Researcher: A phenylalanine projects from a helix at this site on a TetR-family transcriptional regulator from Bacillota, and a nanobody is modelled around it.

The target sequence is: MKKGEKNTSNVFARECMVSALMLLLEEKPLSSVSVTELTKKAGVSRMTYYRNYRSKDEIFITYLDDIVDSYRKDVASWEDKGNYNSYNNMLHCFQYFYKHKEFIKCLLRSGMGNLLLQALTDYVLETYWEDREDTAFYYTLHAFAGSLFNLYIAWILRSTADPAESMASVICKIYGNGDTGTEKTGVKEKAPIISD

The starting nanobody is: QWQLVESGGGLVQAGGSLRLSCTASGFAFSIFPMGWYRQTAGNEREWVAWISMLDITKYADSVKGRFTISRDNAKNTVYLQMNSLKPEDTAVYYCAAGVMKGDDSLRPHYWGQGTPVTVSS

Predicted structure:
Amino acid sequence: MKKGEKNTSNVFARECMVSALMLLLEEKPLSSVSVTELTKKAGVSRMTYYRNYRSKDEIFITYLDDIVDSYRKDVASWEDKGNYNSYNNMLHCFQYFYKHKEFIKCLLRSGMGNLLLQALTDYVLETYWEDREDTAFYYTLHAFAGSLFNLYIAWILRSTADPAESMASVICKIYGNGDTGTEKTGVKEKAPIISD
Amino acid sequence: QWQLVESGGGLVQAGGSLRLSCTASGFAFSIFPMGWYRQTAGNEREWVAWISMLDITKYADSVKGRFTISRDNAKNTVYLQMNSLKPEDTAVYYCAAGVMKGDDSLRPHYWGQGTPVTVSS
């Protein structure tokens, strides 16, 4: 096989299988997708599939984990992340997950939207629930994750027509302490974008 | 239907730089890993660089430290910044979607038409 490519084949092979599965699910349900046609479409061997996955569902589960890991690395490069409900944190979140809208659409069409909700909830709890005896905050973070999930789904349903800044503003008006970015104008600011 | 269009090739002196672009249409660009390949007359296409859907990058040994691959999903575009160019870099450069590397590789999903690069001494 080709020289110099072995050390990265797992990441590339997995992503080719994500791409292939997304294309096949436009044509047929997951239960109708064979490993043979998936691997052929992905340009990988069946052995490569079995090295990485026990089932076709794991293709998307593993990719969601990769997205979350990539998001954590991206956030770790920030000097001032802020709290879970700060405008800049939320803006970054919406901007980052905008890049994955086609994958999320595929999850939704396939009846797997709960995977996204679970990933968001796990991330939010793992990152912000420091005092494990604070059960009121535990439920606050669950509500916050659910709000993020539902706002992101609504944003996709409107073809992401509103900018990420508007989405961050909306959730920060609900959960924030008046931090809406560079200005603190509170509740007097108009909804960012509704027209079209 | 789908299309990958490379641009930015041309003639450049050794030691110079070029930035190649590849713009995609007719398919969901963001759901593919992307790559650059090159081909000289009479030879098979040689892998140059790869970028994952999560911006993980890999390079052929011959270009490491000189070339940088990047992508902009909002513009459906992948880039190859080529610095410190050598006459040996003279080739037709192709972008590809669904790039596969390693011993299990069969082929990329989509290919571009190519953009020629000539590096004069």

How do they meet?

Modeller: Every structure and binding change here is a computer prediction, not a measurement. Numbering runs sequentially along each chain, without an antibody scheme.

That phenylalanine is target Phe12, surrounded by binder Trp50, Ser52, Lys58 and Met100. The binder's CDR1 loop lies along target Glu15, Ser19, Met22 and Leu23. CDR2 reaches the target helix bearing Tyr63, and CDR3 meets the target between Lys41 and Arg51. Each nanobody mutant is compared with the parent, the best design so far.

Researcher: Is binding lost with leucine in place of Trp50 and tyrosine in place of both Met53 and Leu54?

Modeller: Yes, predicted binding declines sharply, and no reliable pose emerges. In the parent's CDR2, Trp50 rests against target Phe12, Met53 against target Glu15 and Tyr63, and Leu54 against target Tyr63, Asp66, Ile67 and Ser70. Removing one ring and adding two may spoil that fit, but their effects can't be separated.

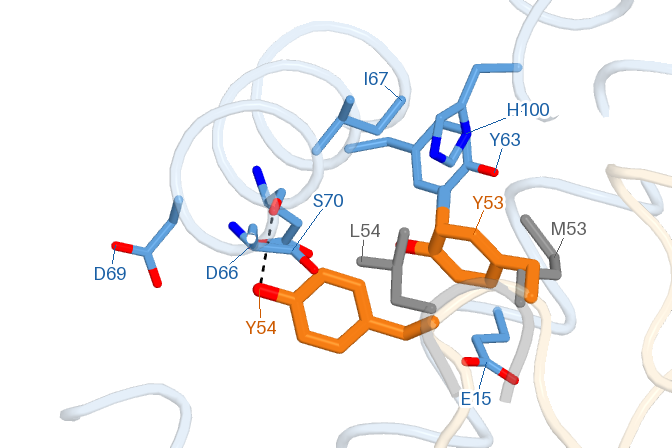
Tyrosines in place of Met53 and Leu54 near target Glu15, Tyr63 and Ile67, with old side chains gray, new ones orange and target residues blue. The close-ups each come from a single predicted structure, whose polar contacts are dashed; some don't hold up in repeat predictions, and the text doesn't count them.

Researcher: Can a mutant with phenylalanine in place of Leu54 and asparagine in place of Asp104 out-bind the parent?

Modeller: No, it is predicted to fall far short, with its placement uncertain. Asp104 in the parent's CDR3 hydrogen-bonds to target Thr48 and forms a salt bridge with target Arg51. Neutral asparagine cannot keep that charge pairing, and phenylalanine may fit poorly where leucine sits.

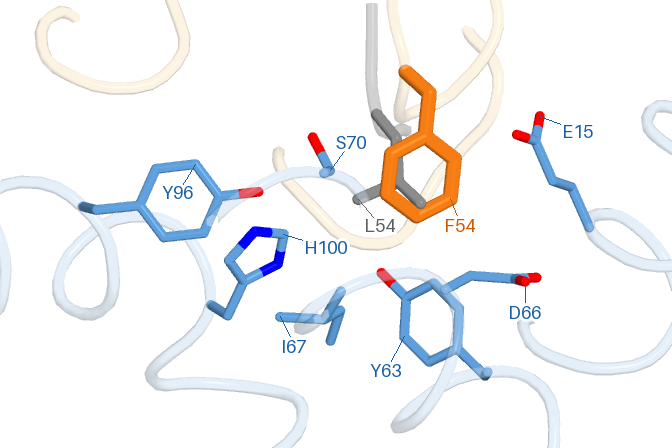
Phenylalanine in place of Leu54, beside target Tyr63, Asp66 and Ile67.

Researcher: What is the net effect of serine in place of Pro33 and alanine in place of Met100?

Modeller: A large net loss in predicted binding, without a dependable pose. Pro33 in CDR1 lies against target Glu15, and Met100 in CDR3 covers target Phe12 and Ala13. Both replacements offer less nonpolar surface, which probably loosens the grip on that helix.

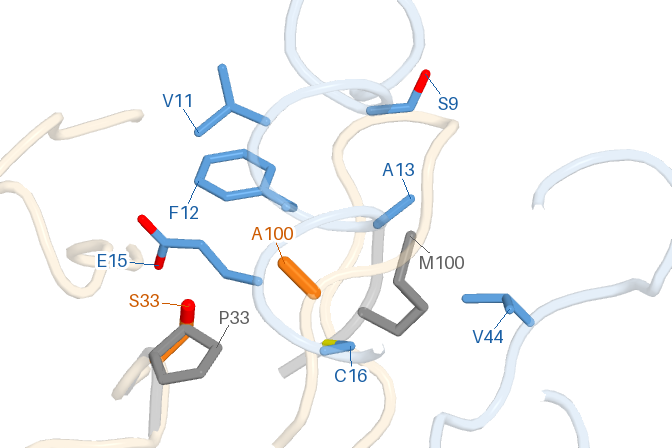
Serine in place of Pro33 and alanine in place of Met100, overlaid on the parent's pose near target Phe12, Ala13 and Glu15.

Researcher: Evaluate arginine in place of Lys101: better binder, worse binder, or equivalent?

Modeller: A far worse binder, by prediction. Lys101 in CDR3 only grazes target Ser9, and arginine keeps its charge, yet the mutant has no convincing placement. The contacts don't explain this.

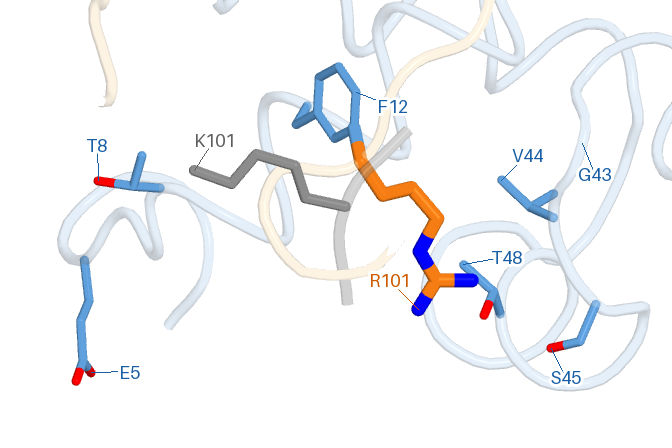
Arginine in place of Lys101, with target Thr8, Phe12 and Val44.

Researcher: Would valine in place of Leu54 and tryptophan in place of Ile56 help or hurt?

Modeller: They are expected to hurt. Val54 keeps target Tyr63, Ile67 and Ser70 but loses Asp66, consistent with its shorter reach. Position 56 trades target Val11 for Thr8. Elsewhere, binder Ile31 leaves target Glu102, binder Lys58 leaves target Thr8, and binder Leu106 loses its backbone hydrogen bond with target Gly43, so the disturbance extends beyond CDR2.

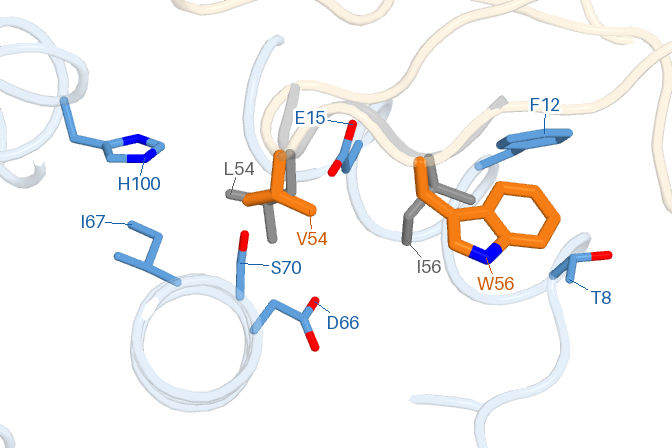
Valine in place of Leu54 and tryptophan in place of Ile56, near target Thr8, Asp66 and Ile67.

Researcher: Is binding lost with glutamine in place of Leu54, arginine in place of Gly102 and leucine in place of Ser105?

Modeller: Yes, computed binding drops steeply, leaving the pose unresolved. In the parent's CDR3, Gly102 has no steady partner and Ser105 just brushes target Gly43. Making position 54 polar may weaken its packing, while replacing glycine could restrict the loop.

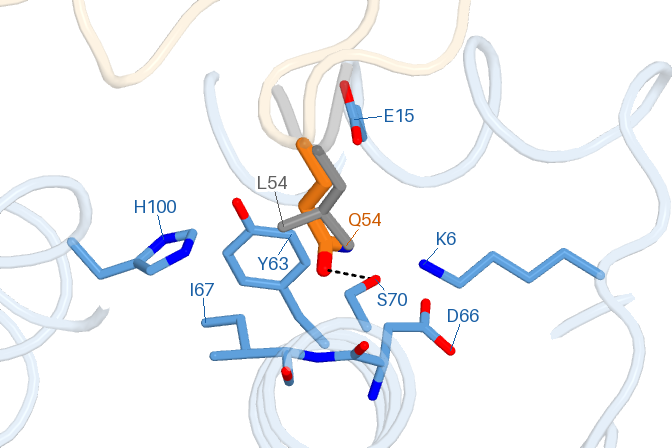
Glutamine in place of Leu54, facing target Tyr63, Asp66 and Ile67.

Researcher: Can tyrosine in place of Ser52, isoleucine in place of Leu54 and leucine in place of Lys58 beat the parent?

Modeller: No, predicted binding falls well short, and no trustworthy complex forms. Binder Ser52 and Lys58 both flank target Phe12. Tyrosine may be too large for serine's space, though either accompanying mutation could contribute.

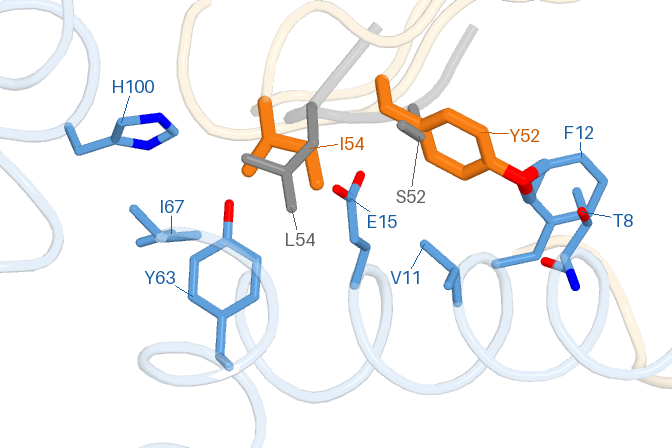
Tyrosine in place of Ser52 and isoleucine in place of Leu54, near target Phe12, Glu15 and Tyr63.

Researcher: What is the net effect of glutamate in place of Pro33?

Modeller: A large predicted loss, with no settled pose. The proline touches target Glu15, so glutamate would plausibly bring two negative charges together. It also removes a ring that constrains CDR1.

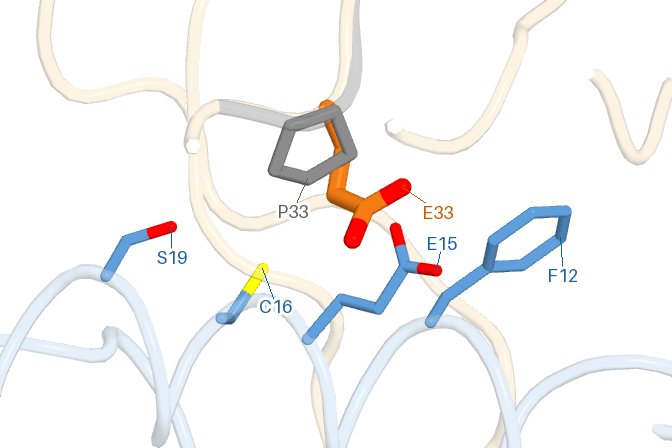
Glutamate in place of Pro33, overlaid on the parent's pose beside target Phe12, Glu15 and Cys16.

Researcher: How about lysine in place of Leu54, valine in place of Met100 and asparagine in place of Gly102: better, worse or equivalent?

Modeller: Far worse in predicted binding, and the docking is uncertain. Lysine would put a charge beside target Tyr63 and Ile67, while valine has less reach toward target Phe12. Either could matter, as could losing glycine's flexibility.

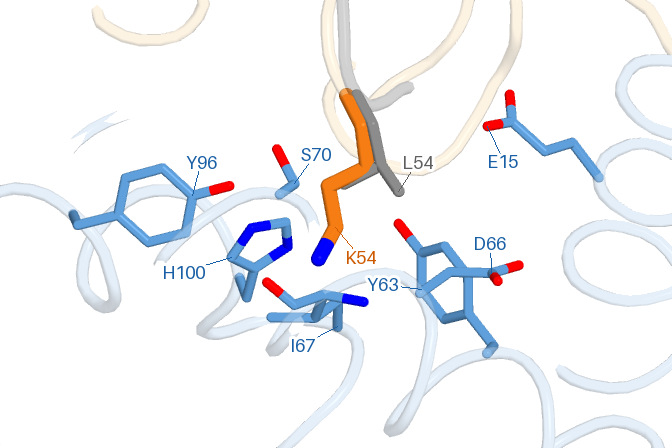
Lysine in place of Leu54, overlaid on the parent's pose near target Tyr63, Asp66 and Ile67.

Researcher: Would isoleucine in place of both Met53 and Lys58, with glycine in place of Asp55, help or hurt?

Modeller: They are predicted to hurt badly, with no reliable arrangement. The parent's Met53 backbone hydrogen-bonds to target Glu15, and isoleucine, which branches near the backbone, might disturb that. Binder Asp55 only skims target Lys99, while binder Lys58 contacts target Thr8 and Phe12. No single cause is isolated.

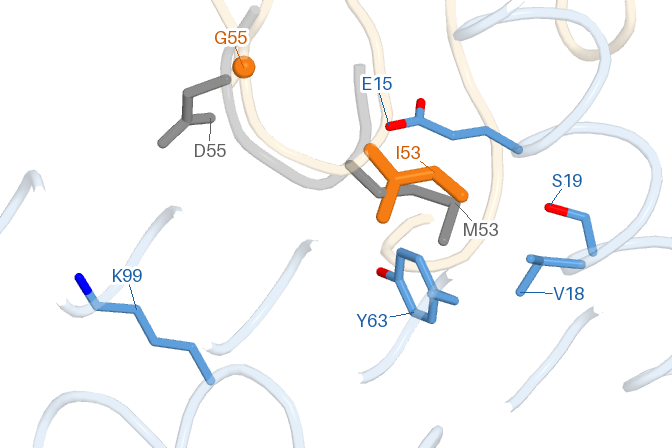
Isoleucine in place of Met53 and glycine in place of Asp55, with target Glu15, Tyr63 and Lys99.

Researcher: Is binding lost with tryptophan in place of Met100 and aspartate in place of Ser105?

Modeller: No, predicted binding improves, and this mutant becomes the parent. Trp100 keeps target Phe12 and Ala13 and adds Val44 and Thr48, while binder Pro33 gains target Phe12. Asp105 has no steady contact, and binder Leu106 loses its backbone bond to target Gly43. Broader packing may outweigh that loss, but neither mutation appears alone.

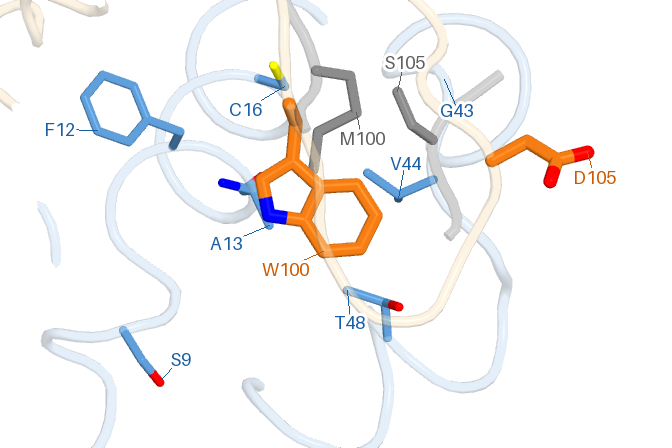
Tryptophan in place of Met100 and aspartate in place of Ser105, near target Phe12, Gly43, Val44 and Thr48.

Researcher: Can leucine in place of Pro33 and alanine in place of Gly98 out-bind this parent?

Modeller: No, the mutant falls far short in the prediction. Leu33 keeps target Phe12 and Glu15 and adds Cys16, and binder Ser52 gains a hydrogen bond to target Glu15. However, position 98 in CDR3 loses its faint touch on target Cys16, binder Trp2 leaves target Leu23, and binder Phe32 leaves target Ser19. Proline's shaping of the loop may matter more than extra local contact.

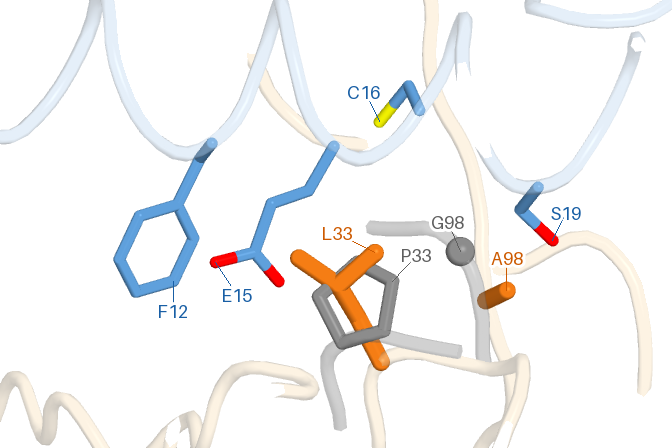
Leucine in place of Pro33 and alanine in place of Gly98, beside target Phe12, Glu15 and Cys16.

Researcher: What is the net effect of leucine in place of Phe29?

Modeller: A net gain in predicted binding, so Leu29 is carried forward. Neither side chain at this CDR1 position steadily touches the target, although binder Trp100 gains target Ser9. The effect is presumably indirect, perhaps through how the loop packs within the nanobody.

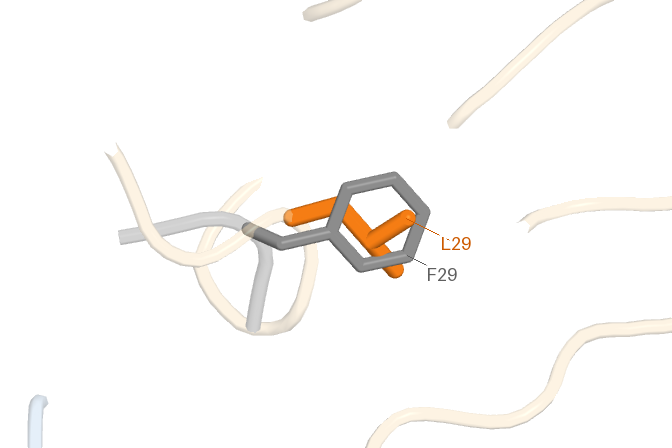
Leucine in place of Phe29, with no target residue close enough to draw.

Researcher: Evaluate asparagine in place of Pro108: better, worse or equivalent?

Modeller: About equivalent in predicted binding, so the parent keeps proline. Pro108 in CDR3 has no lasting target contact, whereas Asn108 lies against target Lys40 and Lys41 and hydrogen-bonds to the Lys40 backbone. That bond may merely replace one with water, or offset lost rigidity.

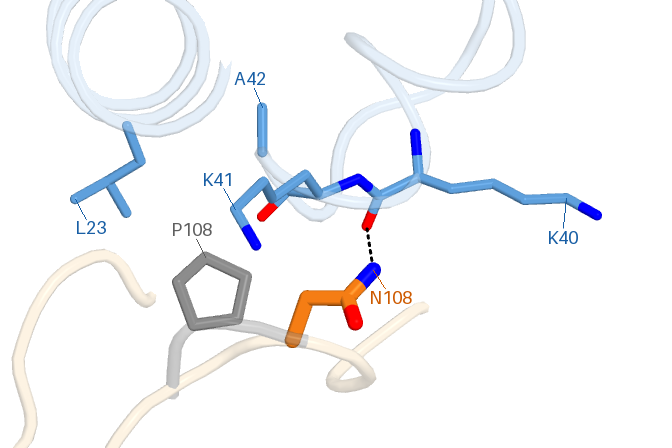
Asparagine in place of Pro108, near target Lys40 and Lys41.

Researcher: Would isoleucine in place of Lys58, leucine in place of Gly98 and methionine in place of Trp100 help or hurt?

Modeller: They are predicted to help, and all three enter the parent. The pose shifts. Ile58 keeps target Thr8 and Phe12 but lacks lysine's hydrogen bond to target Ser9, and Leu98, like glycine, only grazes target Cys16. Met100 gives up target Ser9, keeps Phe12, Ala13 and Val44, adds Cys16 and Gly43, and bonds backbone to backbone with target Ala42.

Binder Ser52 and the Leu54 backbone gain hydrogen bonds to target Glu15. Binder Pro33 trades target Glu15 for Cys16, and binder Phe32 leaves target Ser19. The gain may come from this overall reseating, so no one mutation earns the credit.

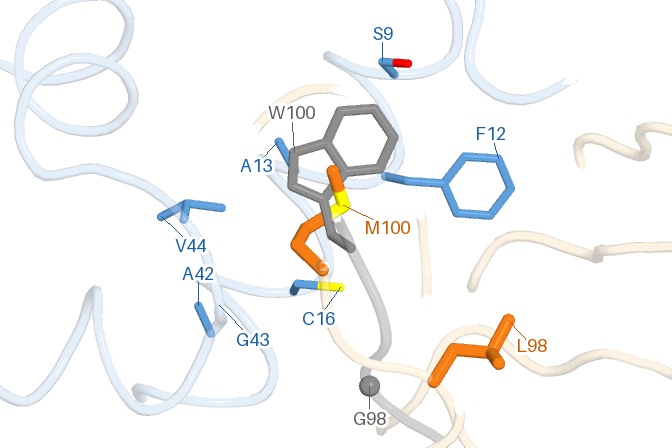
Methionine in place of Trp100 and leucine in place of Gly98, near target Phe12, Cys16, Ala42 and Val44.

Researcher: Is binding lost with tryptophan in place of Met53?

Modeller: Yes, modelled binding declines sharply, and no credible pose remains. Met53 fits against target Glu15 and Tyr63 while its backbone bonds to that glutamate. A large, rigid ring probably cannot follow methionine's flexible path.

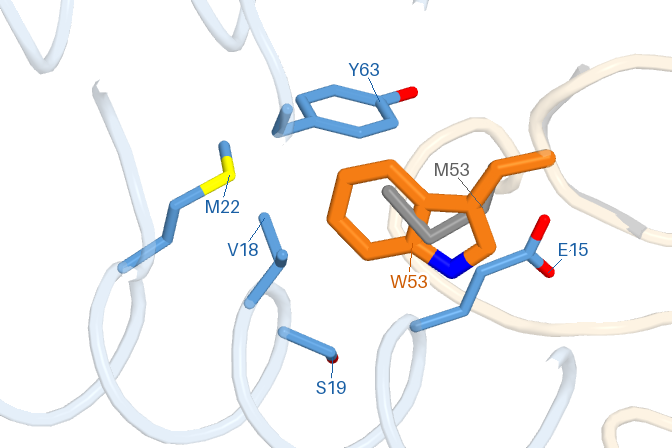
Tryptophan in place of Met53, among target Glu15, Val18 and Tyr63.

Researcher: Can leucine in place of Met53, arginine in place of Ile56 and glutamate in place of Ile58 out-bind the parent?

Modeller: No, predicted binding falls short. Leu53 keeps methionine's contacts and adds target Val18. But Arg56 scarcely reaches target Val11, Glu58 leaves target Thr8 and only brushes Phe12, and binder Leu54 loses its backbone bond to target Glu15. Charged side chains seem ill suited to this largely nonpolar patch, though leucine's share is unknown.

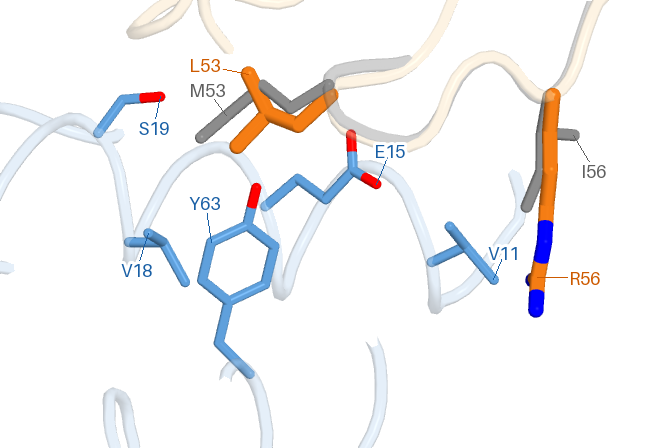
Leucine in place of Met53 and arginine in place of Ile56, near target Val11, Glu15 and Val18.

Researcher: Which design comes out best overall?

Modeller: The one with leucine in place of Phe29, isoleucine in place of Lys58, leucine in place of Gly98 and aspartate in place of Ser105, with Met100 restored. Its predicted binding is far better than the starting nanobody's, and its interface is modelled with confidence.

Its sequence is: QWQLVESGGGLVQAGGSLRLSCTASGFALSIFPMGWYRQTAGNEREWVAWISMLDITIYADSVKGRFTISRDNAKNTVYLQMNSLKPEDTAVYYCAALVMKGDDDLRPHYWGQGTPVTVSS

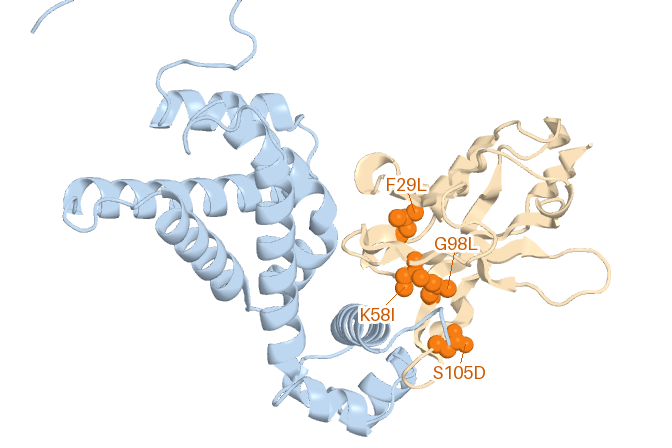
The whole final complex, with the target pale blue, the binder pale orange and side chains that differ from the start as orange spheres.

Researcher: What does this target want from a binder?

Modeller: The predictions favor a mostly nonpolar enclosure for target Phe12, built from binder Pro33, Trp50, Ile58, Met100 and Leu106, with a small Ser52 and with Ile56 covering target Val11. Target Glu15 takes hydrogen bonds from binder Ser52 and the backbones of Met53 and Leu54, whose nonaromatic, hydrophobic side chains meet target Tyr63. Binder position 100 suits a long hydrophobic residue, methionine or tryptophan depending on its surroundings, spanning target Phe12 and Val44. At the edge, binder Gly102 and Asp103 supply hydrogen bonds to target Gly43, Ser45 and Thr48. Away from the interface, leucine is favored at binder position 29.

The predictions argue against glutamate at binder position 33, tryptophan at 53 and arginine at 101, each costly alone. They also discourage replacing Leu54, shortening Met100, or pairing Arg56 with Glu58, though that evidence comes only from combined mutations.